# Point mutations in a minibinder designed against a tick dehydrogenase/reductase

The target is dehydrogenase/reductase SDR family member 6 from the hard ticks (Ixodidae), and the sequence used may represent a single domain. The binding site comprises a strand running from Gly9 to Val14 (referred to below as the target strand), the helices on either side of it, and adjoining loops. All structures here are predicted, and every statement about binding derives from computation on those models rather than from measurement.

Target sequence: MLQASVTDGAIVNVSSRAANDCLTGFSVYSACKAAVVSFTRCMAAELAKRHIRCNAVLPGLTETPPVLRMGDQRRNALCATIPVGRLASTREIAQVVAFLCSPESSYVVGAAWVVAGGKQ

Starting binder, 89 residues: GKWAIFDNDYEAEDVLQEIKEFLKKNPDDKLLKLFKELHKLLAAFEQAVEPGEVSEDELEDFREKAEKLIEEIVKEFEKNGDSVVVAFS

Computed backbone of the complex, before any changes:
Amino acid sequence: MLQASVTDGAIVNVSSRAANDCLTGFSVYSACKAAVVSFTRCMAAELAKRHIRCNAVLPGLTETPPVLRMGDQRRNALCATIPVGRLASTREIAQVVAFLCSPESSYVVGAAWVVAGGKQ
Amino acid sequence: GKWAIFDNDYEAEDVLQEIKEFLKKNPDDKLLKLFKELHKLLAAFEQAVEPGEVSEDELEDFREKAEKLIEEIVKEFEKNGDSVVVAFS
């Protein structure tokens, strides 16, 4: 007989530096990505047996206030670097985080998801 | 269950607001405080490690402090069931 559990917790680590990496380029994005991935994997491995899932989201360029204050030419140049041709909305990032917090992702443990419209 | 959202960067406020609307849970101030302490400890350790001169005693001290904080975090999760932490770094 399976024991029902109501103690399934979730931690989602989000790299805010990757979301704001419009001025610094690939090297800062790569360093932030590596640090978040390593921390997430260590926590996930230790906490899984305590019924706490730990995952990471590494967002790409997102329509945040600093980005929205840019001129159209600068924003268009940023969009041209993104395979889907546009920035993420804040809702698009929030939905991925919420999914990883929810029981619907119960088998997702130690993941590091780049959510960047195809930009690596 | 309950939530704690730790934000080190004011520029993420719009994303945080959207996440709060999806979660629809009550906040947990203790869980938030514990996570802030953990991140402070990690930042201090990263600063100490950067010169490459961390002794085995310093590493063991860090490990013991981190394990203690992690156990307190786990106990808070177990107390409240289905709790969620979102940490922006």

The binder's C-terminal strand pairs with the target strand through backbone hydrogen bonds. Binder helix 1 lies along the target helix spanning Thr90 to Cys101, helix 2 meets target Ile11 and Phe39, and helix 3 faces target Arg50 and Ile52. Every mutation is in the binder, and each variant is made from and compared with the parent sequence, meaning the best design up to that point.

## 1. E71K

Applied to the parent sequence, E71K is predicted to disfavor binding. Binder Glu71, in helix 3, forms a salt bridge with target Arg50, whereas lysine makes no stable contact with the target. The charge reversal removes an attraction and places a positive group near the arginine, which probably accounts for the loss. The parent is unchanged.

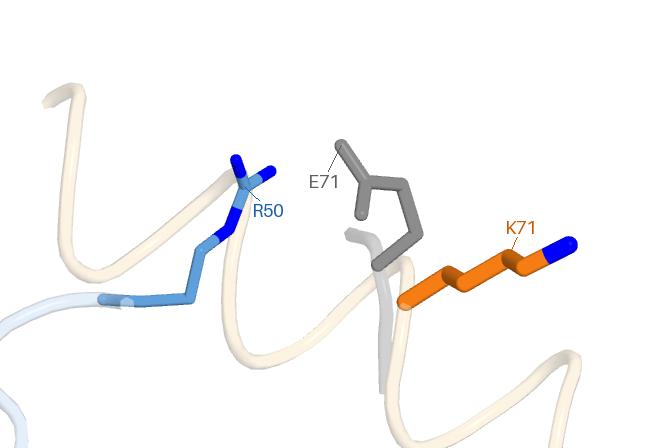
Close-up of E71K with target Arg50, showing the old side chain in gray, the new one in orange and the target in blue. The close-ups each come from a single predicted structure, whose polar contacts are dashed; only those that persist from model to model count as bonds in the text.

## 2. L38S and E71Q

The predicted change in binding for L38S with E71Q is a large decrease, and the model no longer places the binder reliably. Glutamine resembles Glu71 in shape but lacks the charge that pairs with target Arg50. Binder Leu38, in helix 2, has no stable target contact in the parent, so a small polar serine there may act by weakening the binder's own fold. The two effects cannot be separated, and neither mutation is kept.

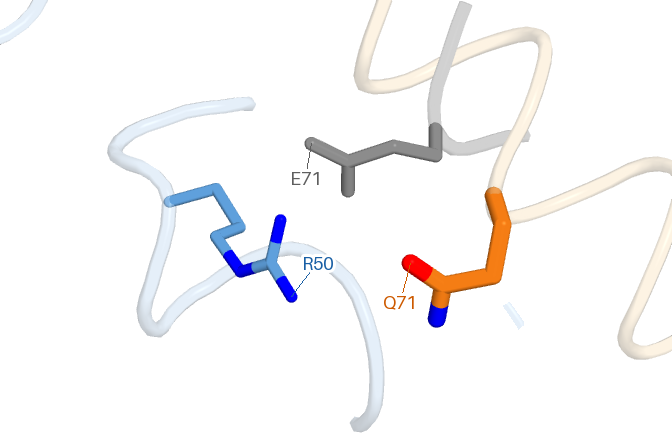
Close-up of E71Q with target Arg50.

## 3. V86L

For binding to the target, V86L is predicted to be strongly detrimental. Binder Val86 sits in the C-terminal strand and rests against target Val97; with leucine, no dependable arrangement of the complex emerges. Both residues are hydrophobic, but leucine is longer and lacks the β-branching that favors strands. The result suggests a tight fit, and valine stays.

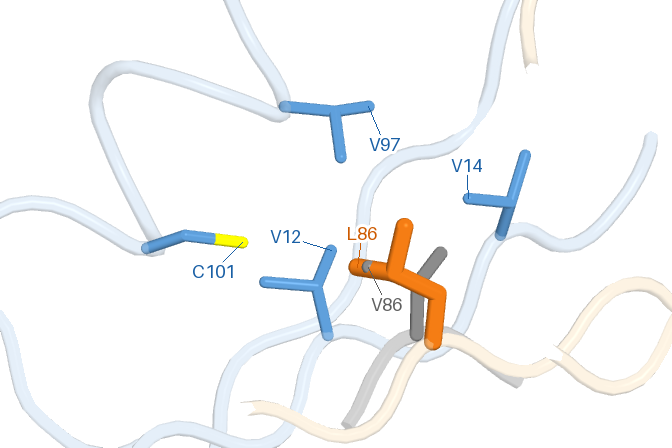
Close-up of V86L with target Val12, Val14, Val97 and Cys101.

## 4. E71T

E71T gives a loss in predicted affinity. The short, neutral threonine replaces the salt bridge to target Arg50 with no lasting contact. Packing is also lost between binder Val74 and target Ile52, and between binder Glu18 and target Thr90. Since threonine carries no repelling charge, removal of the ion pair appears costly in itself. The variant is discarded.

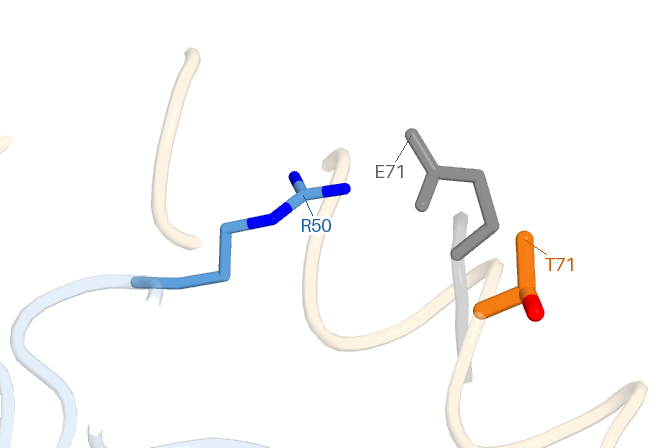
Close-up of E71T with target Arg50.

## 5. E11Q and F22Y

Together, E11Q and F22Y are predicted to favor binding. Both lie in helix 1. Binder Gln11 touches target Pro66 just as the glutamate does. Binder Phe22 lies against target Arg91, Ala94, Gln95 and Ala98, and tyrosine preserves the packing on the last three while forming hydrogen bonds to Arg91 and Gln95.

A ring bearing a hydroxyl suits a surface where alanines are bordered by polar side chains. The new hydrogen bonds are a plausible source of the gain, although neither mutation is tested alone. Both enter the parent sequence.

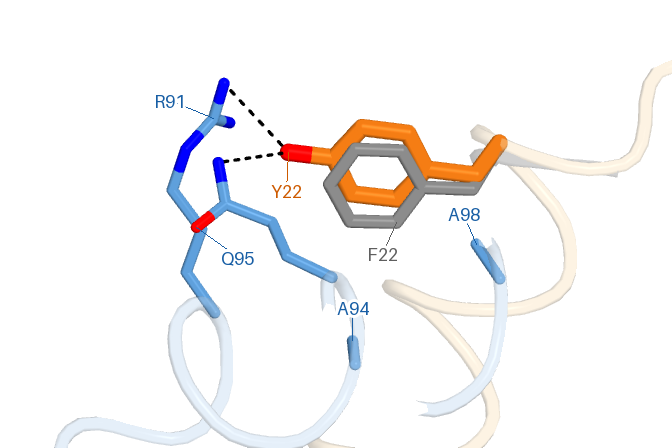
Close-up of F22Y with target Arg91, Ala94, Gln95 and Ala98.

## 6. E71Y

The computed effect of E71Y on binding is a large decrease. Tyrosine gives up the salt bridge to target Arg50 and finds no consistent partner of its own. Neighboring binder Ile70 gains contact with target Met43, but this does not compensate. An aromatic ring can stack against arginine, yet here it seems a poor substitute for a negative charge. Glu71 is retained.

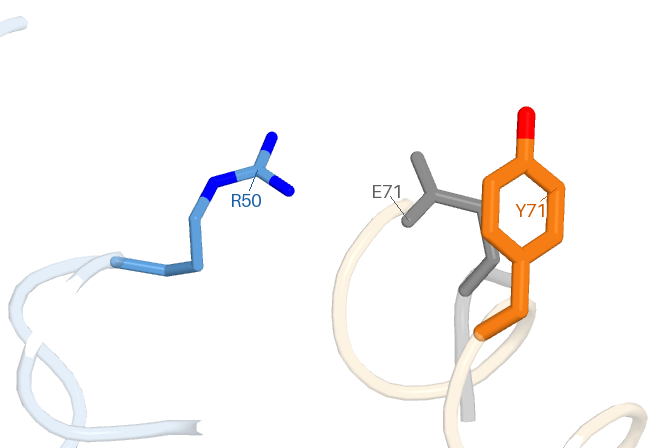
Close-up of E71Y with target Arg50.

## 7. S83N

S83N is predicted to be highly detrimental to binding. Binder residue 83 lies in the loop leading into the C-terminal strand, and it makes a backbone hydrogen bond with target Ala10 as either serine or asparagine. The contacts therefore do not explain the loss. The larger side chain may fit the loop less well, and the mutation is dropped.

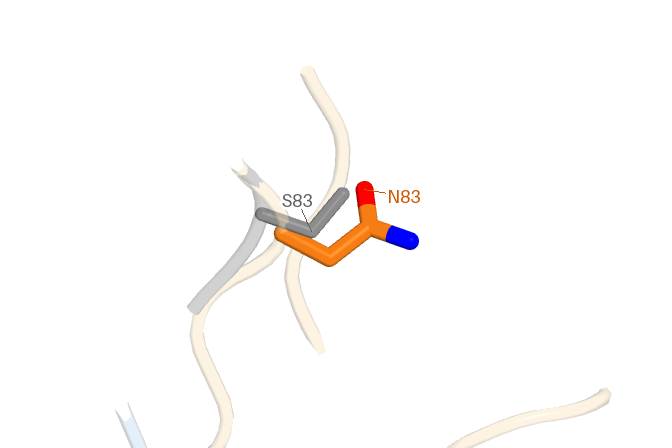
Close-up of S83N, with no target residue near enough to be drawn.

## 8. F35W

F35W yields a gain in predicted affinity. Binder Phe35, in helix 2, contacts only target Ile11. Tryptophan keeps that contact and also reaches target Phe39 and Met43. The larger indole ring probably covers more of this hydrophobic patch, which spans the target strand and an adjacent helix. Trp35 joins Gln11 and Tyr22 in the parent sequence.

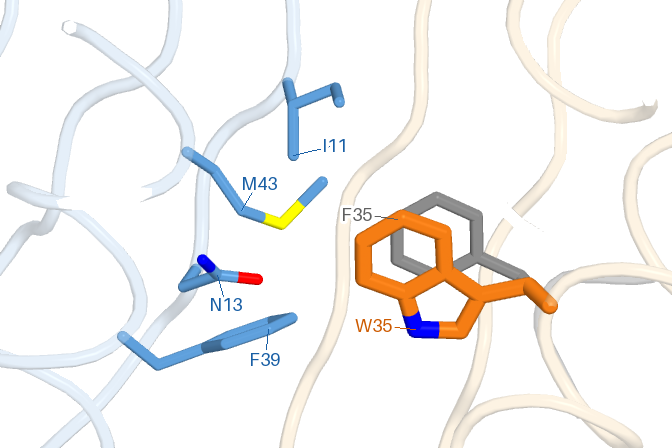
Close-up of F35W with target Ile11, Asn13, Phe39 and Met43.

## 9. L42D and V74I

In combination, L42D and V74I are expected to disfavor binding strongly. Binder Leu42, in helix 2, packs against target Phe39, and aspartate loses this contact. In helix 3, binder Ile74 maintains the valine's contacts with target Arg50 and Ile52 and adds Leu47. A short, charged residue facing a hydrophobic patch is the likelier cause, but crowding by the isoleucine cannot be excluded. Neither mutation is carried forward.

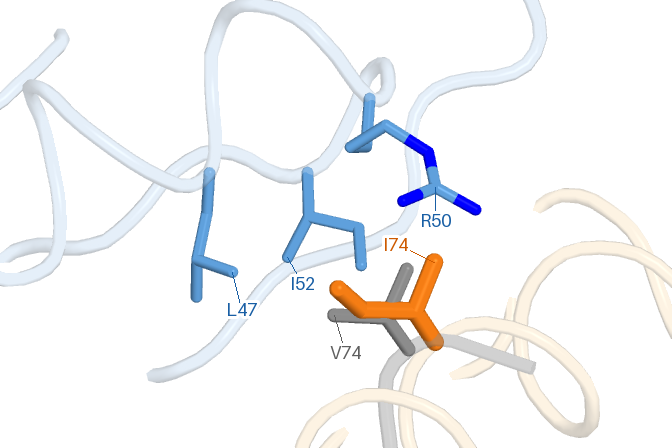
Close-up of V74I with target Leu47, Arg50 and Ile52.

## 10. V85S

With V85S, predicted binding decreases sharply, and the binder's position on the target becomes uncertain. Binder Val85 makes backbone hydrogen bonds with target Ala10 and Val12, while its side chain lies on Ile11. Serine has the same backbone groups, but it offers little nonpolar surface and is less inclined to form a strand. Either difference could undermine the pairing, and valine is kept.

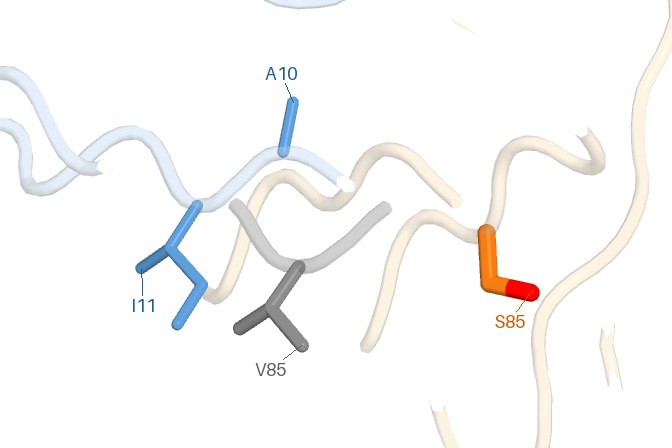
Close-up of V85S with target Ala10 and Ile11, with the variant superimposed on the parent's pose.

## 11. F88Q

The models indicate that F88Q is very detrimental to binding. Binder Phe88, near the end of the C-terminal strand, packs against target Val14, whereas glutamine only grazes Asn13 and Val14. The binder shifts, its Val86 leaves target Val97, and its Ala87 loses the backbone hydrogen bonds to target Val12 and Val14.

New contacts, from binder Phe6 to target Val14 and from binder Trp35 to target Asn13, do not make up for this. The phenyl ring appears to help seat this end of the strand, and it remains in the parent.

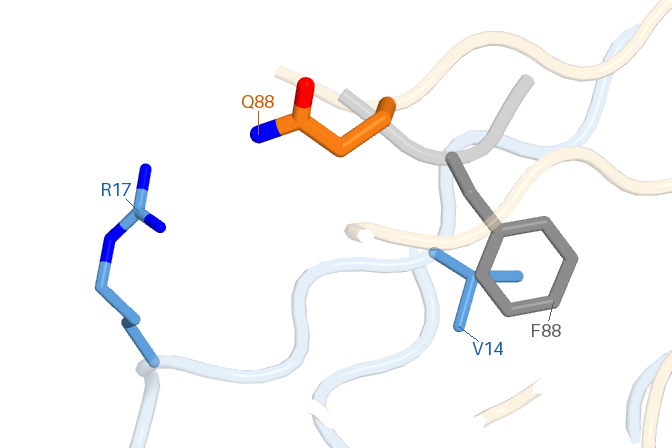
Close-up of F88Q with target Val14 and Arg17.

## 12. E71F and E78R

E71F with E78R produces a large loss in predicted affinity, and the complex cannot be modelled with confidence. Binder Glu71 and Glu78, two turns apart in helix 3, both form salt bridges with target Arg50. The variant removes both acids and introduces a like charge near the arginine. This is a reasonable explanation, though the share of each mutation is unknown. Both glutamates are retained.

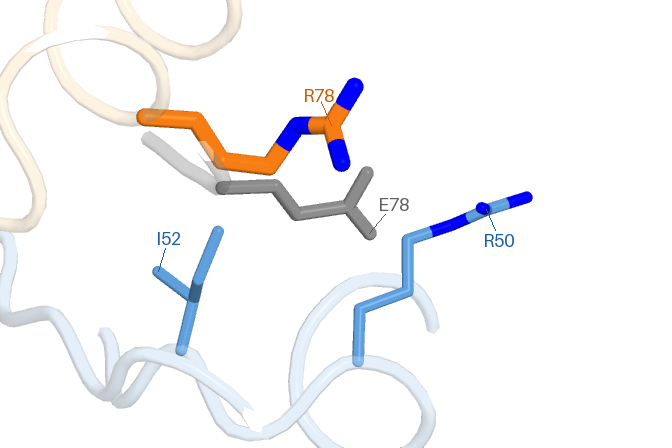
Close-up of E78R with target Arg50 and Ile52.

## 13. V85M and F88M

Introduced together, V85M and F88M are predicted to disfavor binding substantially. Local contacts persist: binder Met85 still pairs with target Ala10 and Val12 and touches Ile11, and binder Met88 still touches target Val14. The binder nevertheless moves. Its Ile70 reaches target Met43, while its Gln11 leaves target Pro66 and its Tyr22 loses the hydrogen bond to target Arg91.

Flexible methionines may locate the strand less precisely than valine and phenylalanine, so hydrophobicity alone seems insufficient for at least one of these positions. The parent stands.

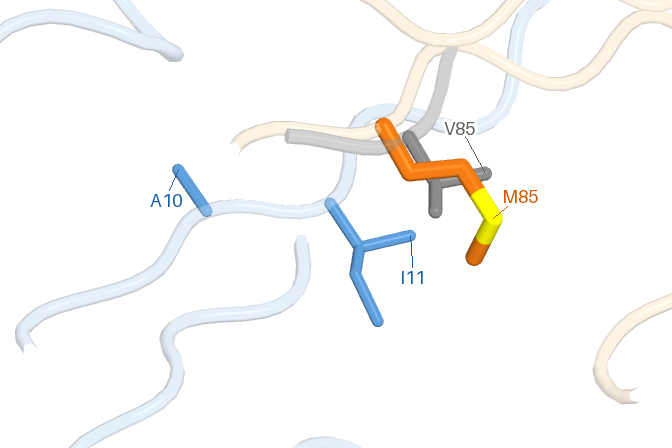
Close-up of V85M with target Ala10 and Ile11.

## 14. V84G

The modelled consequence of V84G is a large decrease in binding. Binder Val84, early in the C-terminal strand, packs against target Ala10 and Cys101; glycine keeps only marginal contact with Ala10. The binder settles differently, with its Leu23 meeting target Ala98 and its Trp35 meeting target Leu47 and Cys54. Binder Glu18 and Tyr22 both leave target Ala94, and Tyr22 loses its hydrogen bond to Arg91.

Removing the side chain probably leaves a gap and loosens the strand, with effects that extend to helix 1. The mutation is not adopted.

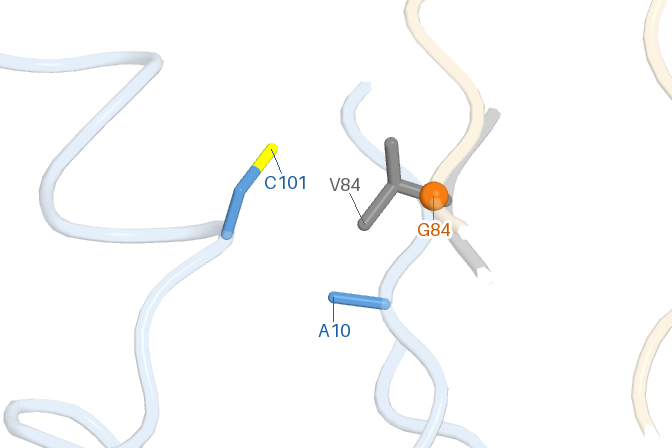
Close-up of V84G with target Ala10 and Cys101.

## 15. L42E

L42E is computed to be strongly detrimental to binding. Glutamate still touches target Phe39, as leucine does, so lost contact is not the explanation. More likely, a carboxylate is costly to bury against a hydrophobic surface, an interpretation that also fits the Asp42 of variant 9. Leucine stays.

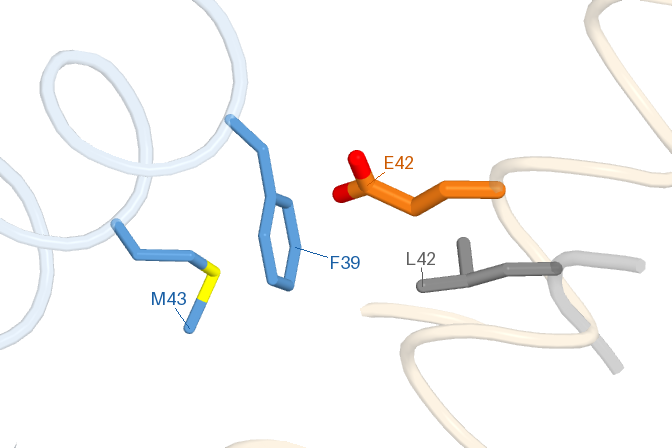
Close-up of L42E with target Phe39 and Met43.

## 16. D14N

D14N shows essentially no change in predicted affinity. Binder residue 14, in helix 1, touches target Pro65 and Thr90 as either aspartate or asparagine. The two side chains are similar in size and neither target residue is charged, which may be why the acid is dispensable here. With no clear gain, the parent keeps Asp14.

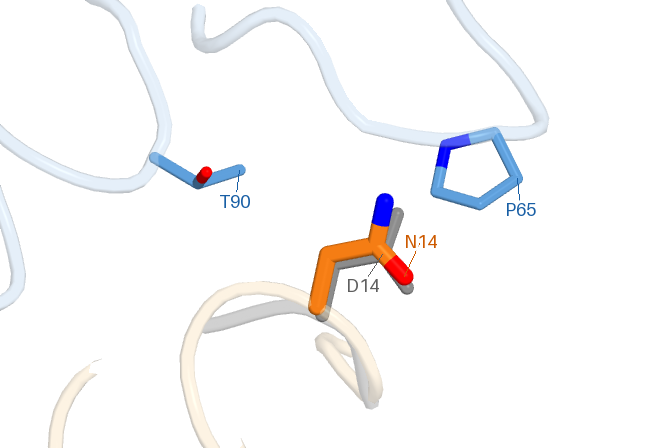
Close-up of D14N with target Pro65 and Thr90.

## 17. G81P

Applied to the parent sequence, G81P is predicted to favor binding. Binder Gly81, in the loop between helix 3 and the C-terminal strand, scarcely reaches target Thr7, whereas the proline ring packs against it. Proline also restricts the backbone and may hold the loop in a shape suited to strand pairing. The gain comes despite the loss of contact between binder Gln11 and target Pro66, and the mutation is kept.

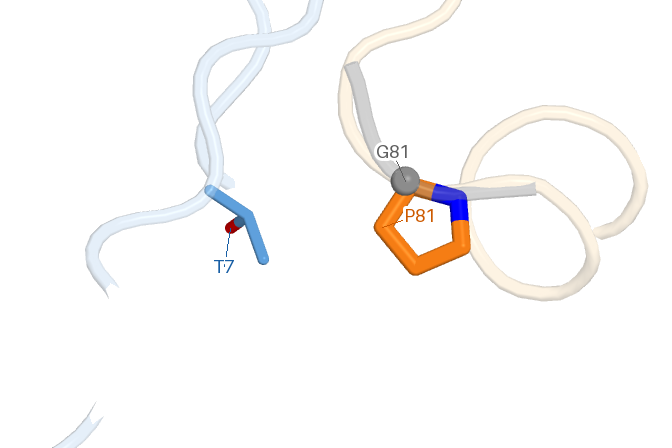
Close-up of G81P with target Thr7.

## Final design

The best design overall is variant 17, which carries E11Q, F22Y, F35W and G81P. Its interface is modelled with confidence, and it is predicted to bind far better than the starting design.

Final sequence: GKWAIFDNDYQAEDVLQEIKEYLKKNPDDKLLKLWKELHKLLAAFEQAVEPGEVSEDELEDFREKAEKLIEEIVKEFEKNPDSVVVAFS

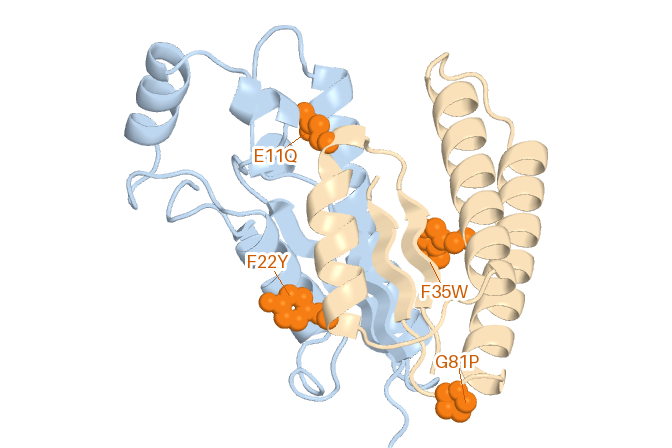
The final complex, with the target in pale blue, the binder in pale orange and the side chains that differ from the start as orange spheres.

## What the target favors in a binder

The predictions favor a binder strand whose residues 83, 85 and 87 pair through the backbone with target Ala10, Val12 and Val14. Its side chains appear to need a close fit: Val84 on target Cys101, Val85 on Ile11, Val86 on Val97 and Phe88 on Val14. The smaller, longer and polar replacements tried in this strand all fare poorly, as does asparagine at Ser83. In the preceding loop, proline at 81 is preferred to glycine beside target Thr7.

On one flank, the models favor a large aromatic at binder position 35, covering target Ile11, Phe39 and Met43, with leucine at 42 and no acid there. Target Arg50 is met by binder Glu71 and Glu78, and every variant lacking Glu71 is predicted to bind less well, although only that glutamate is tested alone.

On the other flank, binder Val15, Ile19 and Leu23 supply nonpolar packing along the target helix, and binder Glu18 pairs with target Arg91. Tyr22, introduced alongside Gln11, adds hydrogen bonds to target Arg91 and Gln95, while binder position 14 accepts either aspartate or asparagine. Overall, the predictions favor adding contacts around the paired strand while preserving the strand itself and the salt bridges to target Arg50.